Interviewer: The target is protein KIN homolog, with this sequence: GQRQLLLASENPQQFMDYFSEEFRNDFLELLRRRFGTKRVHNNIVYNEYISHREHIHMNATQWETLTDFTKWLGREGLCKVDETPKGWYIQYIDRDPETIRRQLELEKKKK

The starting minibinder is: SKIEALKAFREFLLERIKRSGASREDFIYSAIDFAKPVRLVARAEGGSVEVPSEEEIRARFEAAKSPEERIKAFREITDEFIRALQ

Co-folded model of the target and the binder:
Amino acid sequence: GQRQLLLASENPQQFMDYFSEEFRNDFLELLRRRFGTKRVHNNIVYNEYISHREHIHMNATQWETLTDFTKWLGREGLCKVDETPKGWYIQYIDRDPETIRRQLELEKKKK
Amino acid sequence: SKIEALKAFREFLLERIKRSGASREDFIYSAIDFAKPVRLVARAEGGSVEVPSEEEIRARFEAAKSPEERIKAFREITDEFIRALQ
Repeated sequence: GQRQLLLASENPQQFMDYFSEEFRNDFLELLRRRFGTKRVHNNIVYNEYISHREHIHMNATQWETLTDFTKWLGREGLCKVDETPKGWYIQYIDRDPETIRRQLELEKKKK
Repeated sequence: SKIEALKAFREFLLERIKRSGASREDFIYSAIDFAKPVRLVARAEGGSVEVPSEEEIRARFEAAKSPEERIKAFREITDEFIRALQ
């Protein structure tokens, strides 16, 4: 037997998957916390994200570029994304039912 | 093994750095990133490991003027991380 050793040695993917999940979660939390559901340029969010000492660099993730990650966020339905001549813009999609209900109540109050 | 997985992940990082232009900052941040998998492996084995601080890693790359020197420094630093597990 070499089969168990090959499975262990074939698992560098686990580290990339770990970093990809942490990057996605940290990026989305920053986006939600700082910008809510407002439309914002992805570079603005990313530049703030990388200003933290313990941020994860994209080289360790499945996404080679911020653009690749942005497109992925759109495909997964995690953000609304759009391309402009000035780059990509993103909007966090908040699917929490309580947040949706609260926003509908606020819209009823506007004049 | 987990050590072999770490070595494979290092090679993945090196290929990404080379494709992105091999800047000194890319090497520094990738070395800092590599410390996390090393800590995870140490913790999974019931221990801990001390790795160099960001400042120490930056100092190691300050003298590396060429891509070849940066690759060598990166391998040396990550080998130190891996040896600390063994």

Designer: Every structure and outcome here is a computed prediction, and none rests on binding measurements.

Interviewer: Suppose the binder acquires Tyr29Gln. Which way does binding move?

Designer: Probably nowhere; the prediction stays flat. Tyr29, on the binder's second helix, rests against the target's His57, and glutamine keeps that contact, so the aromatic ring seems dispensable.

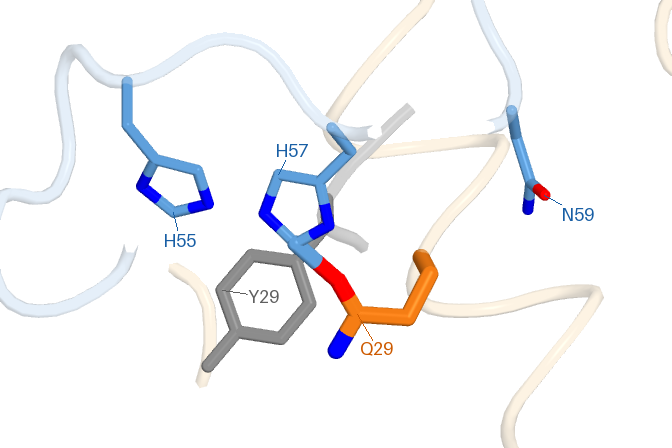
Tyr29Gln near the target's His55, His57 and Asn59, with the old side chain gray, the new one orange and target residues blue. Only one of the repeated predictions is pictured each time, with dashes for its possible hydrogen bonds; some don't hold up in repeat predictions, and the text doesn't count them.

Interviewer: If we introduce Pro37Asn, should we expect the binder to improve?

Designer: No, expect a decline. Pro37, also on the second helix, lies against the target's Phe15 and Phe19, and the variant has no reliable modelled placement. A polar amide is probably a poor partner for those two nonpolar rings.

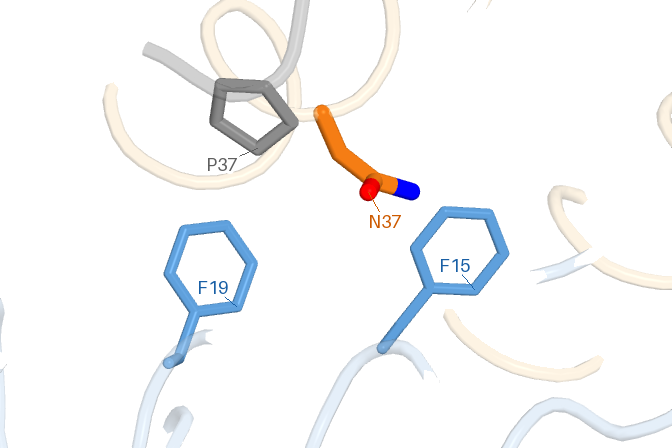
Pro37Asn with the target's Phe15 and Phe19.

Interviewer: Would Phe9Leu count as an affinity-maturing replacement?

Designer: No, it sharply erodes predicted affinity. From the binder's first helix, Phe9 reaches the target's Phe15, Met16, Phe19 and Ala60. With leucine, the binding arrangement becomes uncertain. Leucine is still hydrophobic, but presumably too small to cover the same patch.

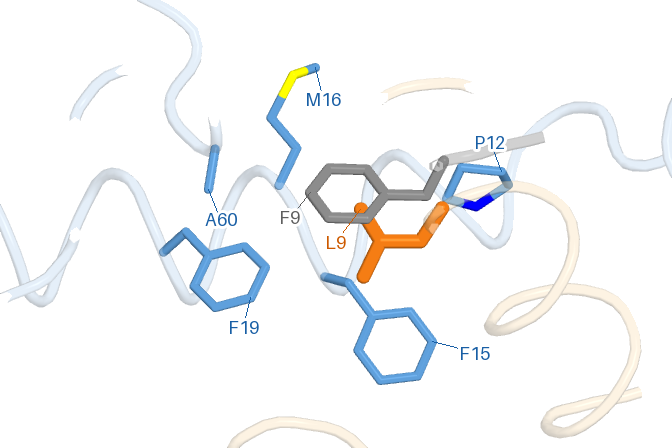
Phe9Leu among the target's Phe15, Met16, Phe19 and Ala60.

Interviewer: Tell me whether the Ala5Val/Arg19Glu variant gains or loses affinity.

Designer: It is predicted to lose a great deal. On the binder's first helix, Ala5 touches the target's Phe15, and Arg19 forms a salt bridge with the target's Glu64. The variant has no dependable fit. Glutamate could repel Glu64 and valine could crowd Phe15, but their effects cannot be separated.

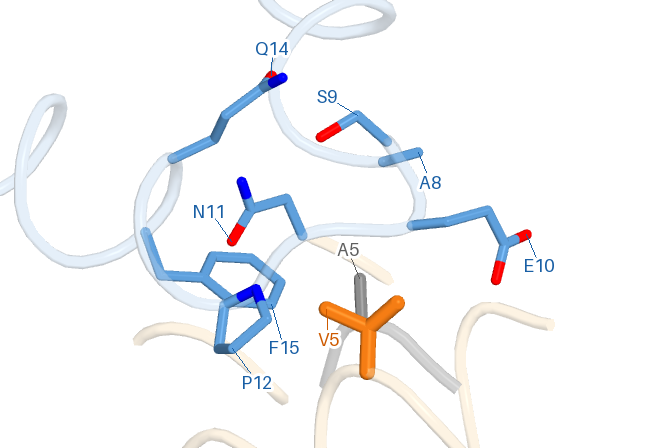
Ala5Val near the target's Glu10, Pro12 and Phe15.

Interviewer: If you try Tyr29Phe, what do you anticipate?

Designer: Essentially no change in predicted binding. Phenylalanine meets the target's His57 as tyrosine does, which suggests the hydroxyl adds little. None of these replacements is kept, so the starting sequence remains the best design so far.

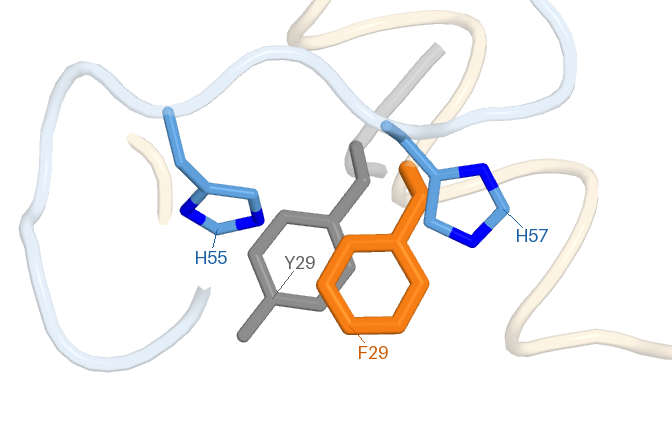
Tyr29Phe beside the target's His55 and His57.

Interviewer: Imagine that design takes on Arg16Tyr. Where does binding go?

Designer: Steeply downward, by prediction. Arg16, on the binder's first helix, hydrogen-bonds to the backbone of the target's Asn59 and Thr61 and lies along Asn59 and Glu64. Tyrosine leaves the complex poorly defined, probably because one hydroxyl on a rigid ring cannot replace arginine's several hydrogen-bond donors.

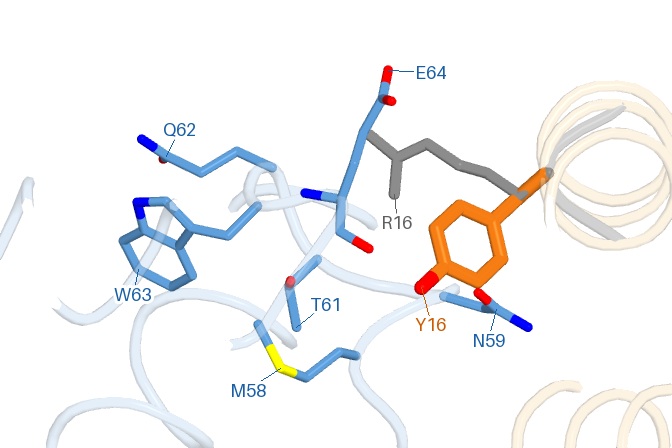
Arg16Tyr laid onto the earlier design's pose, near the target's Asn59, Thr61 and Glu64.

Interviewer: Should we expect an improvement from Ser1Leu/Arg19Tyr?

Designer: No, expect a large decline. Ser1, at the binder's tip, only grazes the target's Leu5, while Arg19 pairs with the target's Glu64. No trustworthy arrangement emerges for the variant. Losing that charge pair is the likelier cause, though the leucine may contribute.

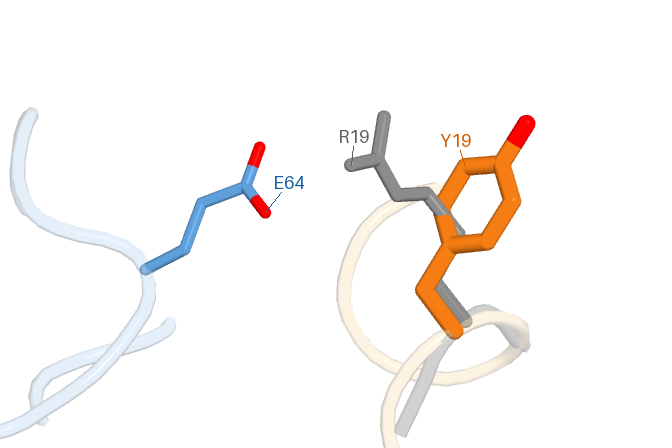
Arg19Tyr laid onto the earlier design's pose, beside the target's Glu64.

Interviewer: Does Arg16Trp mature affinity?

Designer: No, predicted affinity falls heavily, and the binder's placement is again unclear. Tryptophan is bulky and uncharged, with a single side-chain donor. Like tyrosine, it seems unable to reproduce arginine's bonds to the target's backbone at Asn59 and Thr61.

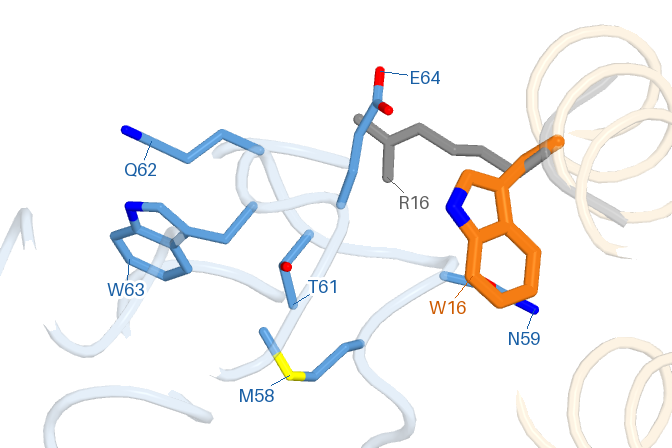
Arg16Trp laid onto the earlier design's pose, near the target's Asn59, Thr61 and Glu64.

Interviewer: Does the Phe12Ala variant gain or lose affinity?

Designer: It loses affinity in the prediction. Phe12, on the binder's first helix, covers the target's Met16 and Ala60. The variant cannot be placed with confidence, but a methyl group would likely leave much of that hydrophobic surface bare.

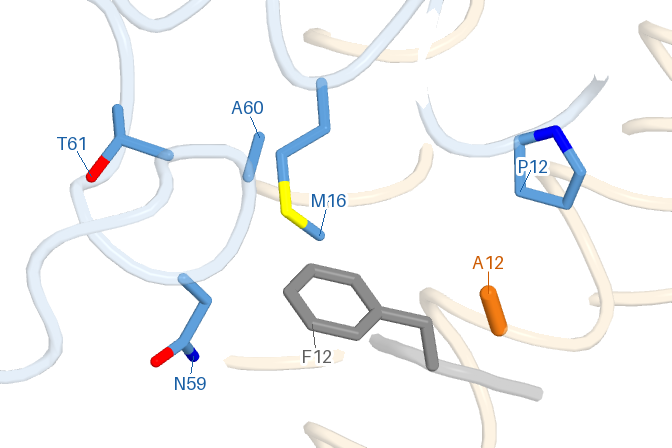
Phe12Ala with the target's Met16 and Ala60.

Interviewer: What outcome do you anticipate for Asp33Lys?

Designer: Essentially no predicted change, although contacts shift. Asp33, on the binder's second helix, only brushes the target's Phe19, His57 and Ala60. Lysine lies against Phe19 and hydrogen-bonds to the target's Glu54 backbone. Among other shifts, the binder's Asp26 gains a bond to His57, while its Phe9 loses touch with Ala60. The additions bring no net benefit, so lysine is not kept.

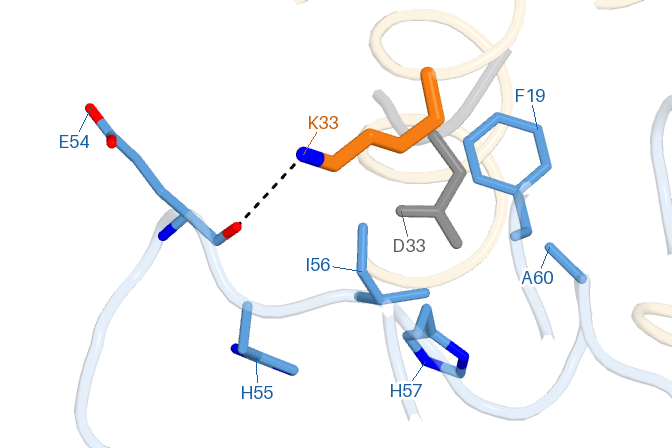
Asp33Lys near the target's Phe19, Glu54, His57 and Ala60.

Interviewer: If the best design so far acquires Leu6Ile, which way does binding move?

Designer: Most likely it stays flat. Both side chains touch the target's Phe15 from the binder's first helix, and being equal in size and hydrophobic, they appear interchangeable. Leucine stays.

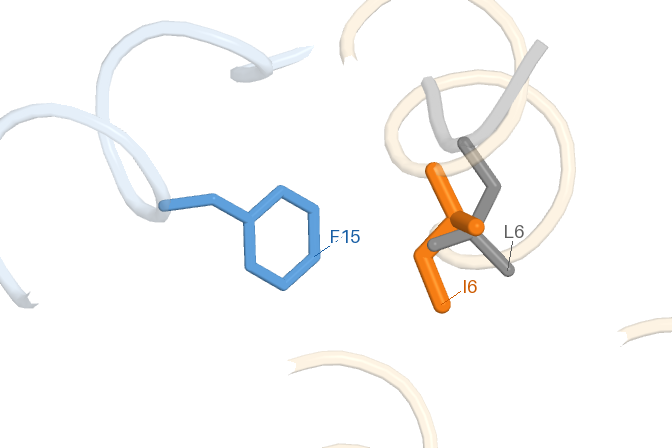
Leu6Ile beside the target's Phe15.

Interviewer: If we introduce Arg16His/Tyr29Lys, should the binder improve?

Designer: No, expect a severe decline, with no clear binding arrangement. Histidine is probably too short for Arg16's bonds to the target's Asn59 and Thr61. Position 29, beside the target's His57, tolerates two other residues, so I suspect the histidine, although lysine is not tested alone.

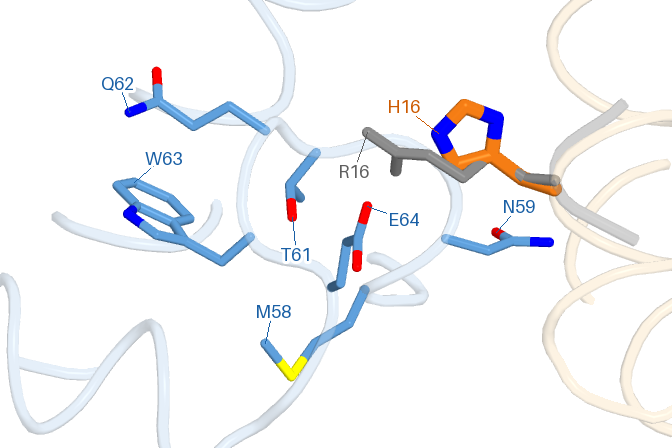
Arg16His near the target's Asn59, Thr61 and Glu64.

Interviewer: Would Arg19Gln be an affinity-maturing change?

Designer: No, it erodes predicted affinity and leaves the fit uncertain. Glutamine is polar but neutral, so it cannot form a salt bridge with the target's Glu64. This replacement comes alone, which gives firmer grounds for thinking that the positive charge matters. The starting sequence still stands.

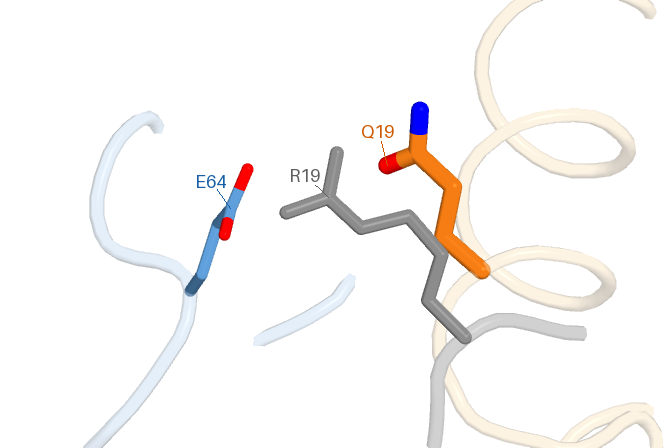
Arg19Gln beside the target's Glu64.

Interviewer: Tell me whether Asp33Asn gains or loses affinity.

Designer: It gains predicted affinity and becomes the best design so far. Where aspartate hardly engages, asparagine rests on the target's Phe19 and hydrogen-bonds to the backbone of its His55 and His57. Elsewhere, the binder's Asp26 bonds to His57, its Tyr29 meets His55, and its Glu54 pairs with the target's Arg53, though its Phe9 leaves Ala60. Lysine also removes the negative charge without helping, so the benefit probably comes from a short amide that can donate bonds to this target loop.

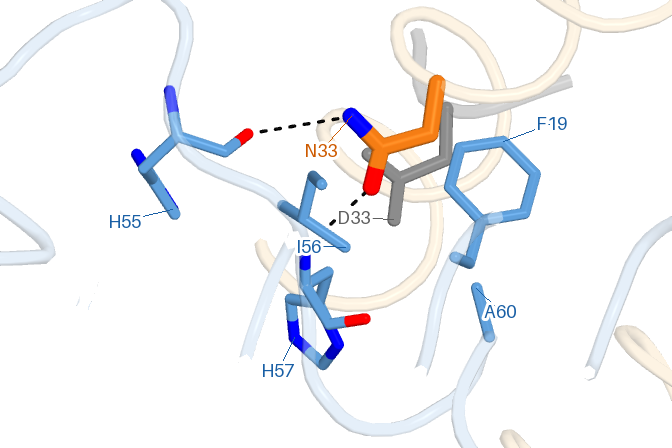
Asp33Asn near the target's Phe19, His55 and His57.

Interviewer: With Asn33 in place, what do you anticipate from Phe9Leu?

Designer: A predicted decline, so phenylalanine stays. Leucine keeps contact with the target's Phe15 and Phe19 but loses Met16, and a new contact between the binder's Lys36 and the target's Ile56 does not compensate. In both backgrounds, the larger ring seems to fill this site better.

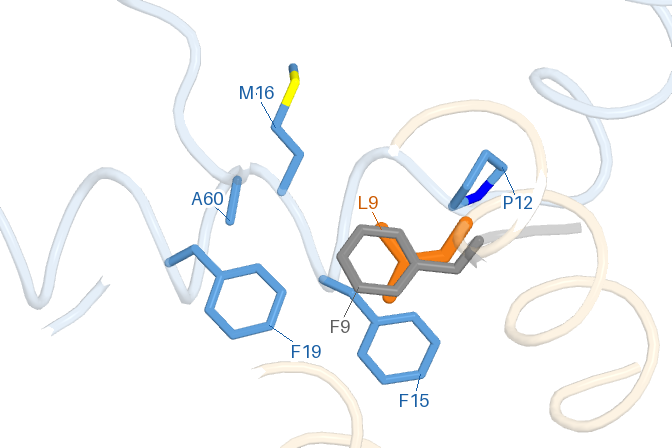
Phe9Leu with the target's Phe15, Met16 and Phe19.

Interviewer: Suppose the best design so far acquires Lys36Arg. Where does binding go?

Designer: Upward, most likely, and the replacement is carried forward. In this background, Lys36 on the binder's second helix touches the target's Tyr18 and Phe19. Arginine keeps both, adds the target's Ile56 and hydrogen-bonds to its Glu54 backbone. The broad, flat end of arginine plausibly lets it make close contact and donate a bond at once.

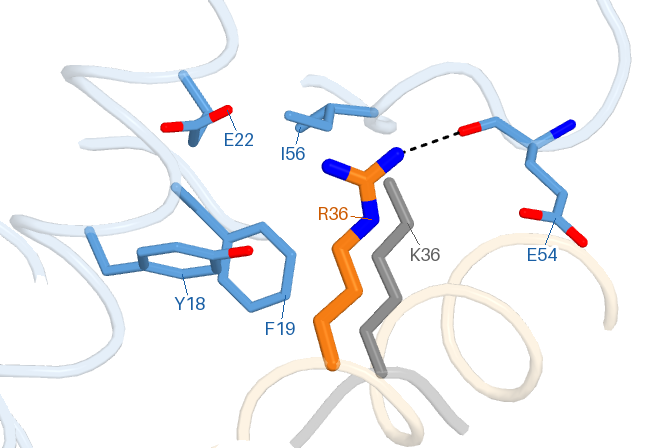
Lys36Arg among the target's Tyr18, Phe19, Glu54 and Ile56.

Interviewer: If we then introduce Pro37Ala, should we expect improvement?

Designer: Yes, improvement is expected, and alanine is kept. Like proline, it touches the target's Phe15 and Phe19. Unlike asparagine, it is nonpolar, and it suits a helix better than either, which may let the neighbors settle differently. The binder's Ser30 now bonds to the target's Asn59, and its Arg36 to the His55 backbone. The binder's Asn33 gives up Phe19 and its His55 bond while gaining Ala60, and its Phe9 loses Met16, so that last contact is apparently not essential.

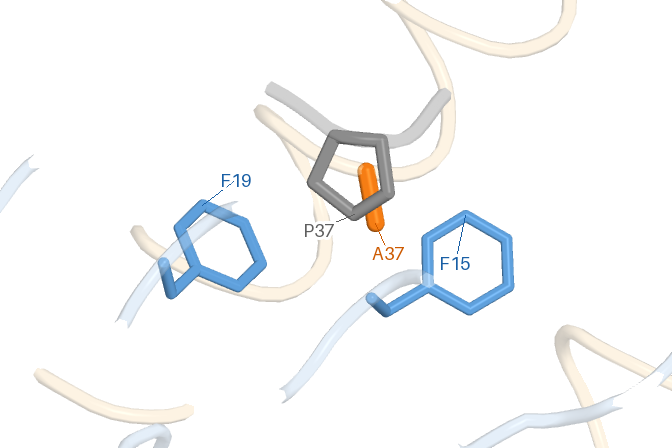
Pro37Ala with the target's Phe15 and Phe19.

Interviewer: Would Ser30Asp/Glu55Asp count as affinity-maturing?

Designer: Yes, it raises predicted affinity, and both replacements are kept. On the binder's second helix, Asp30 retains serine's hydrogen bond to the target's Asn59 and also nestles against it. On the third helix, Glu55 only skims the target's Arg53, and Asp55 makes no lasting contact. The binder's Phe9 regains the target's Ala60, while its Leu40 loses the target's Leu5. A closer fit at Asn59 is a plausible explanation, but neither replacement can be credited alone.

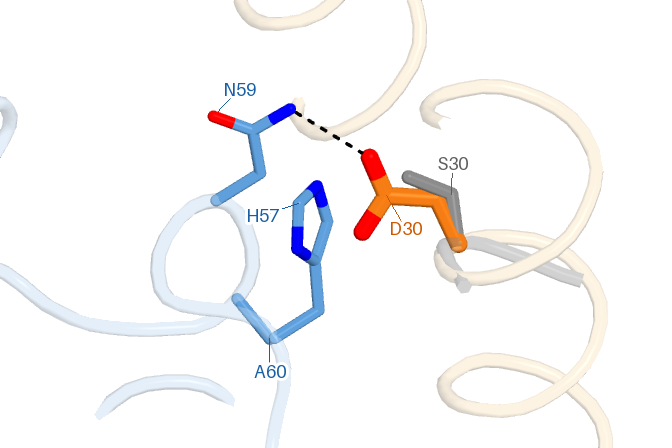
Ser30Asp near the target's His57, Asn59 and Ala60.

Interviewer: Which design comes out best overall?

Designer: The one carrying Ser30Asp/Asp33Asn/Lys36Arg/Pro37Ala/Glu55Asp. It is predicted to bind far better than the start, with a confidently modelled interface.

Its sequence is: SKIEALKAFREFLLERIKRSGASREDFIYDAINFARAVRLVARAEGGSVEVPSEDEIRARFEAAKSPEERIKAFREITDEFIRALQ

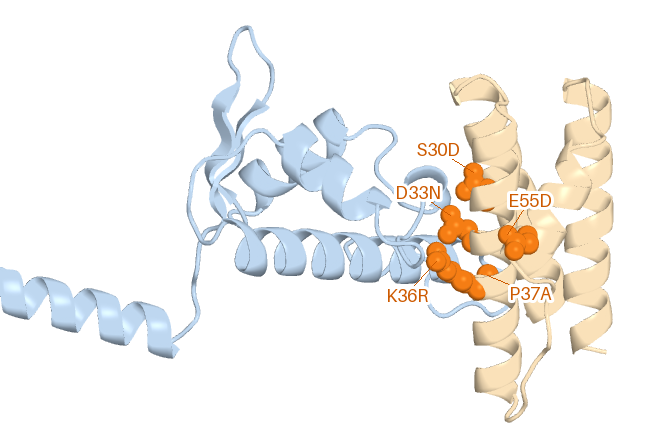
The whole final complex, with the target pale blue, the binder pale orange and the side chains that differ from the start as orange spheres.

Interviewer: What does this target want from a binder?

Designer: The predictions favor hydrophobic cover for the target's Phe15, Met16, Phe19 and Ala60, supplied by large rings at binder positions 9 and 12 and a small, helix-friendly alanine at 37. They favor arginine at binder positions 16 and 19, both pairing with the target's Glu64 in the final design, with Arg16 also holding the backbone at Asn59 and Thr61.

Along the target's loop from Glu54 to His57, they favor donors to the backbone, namely the binder's Asn33 and Arg36. Aspartate at binder position 30 fits beside the target's Asn59, though its support comes only from a paired replacement. Binder positions 6 and 29 tolerate the single replacements tried. The predictions argue against shrinking the binder's Phe9 or Phe12, putting a polar amide at 37, placing an aromatic ring at 16, or removing the positive charge at 19.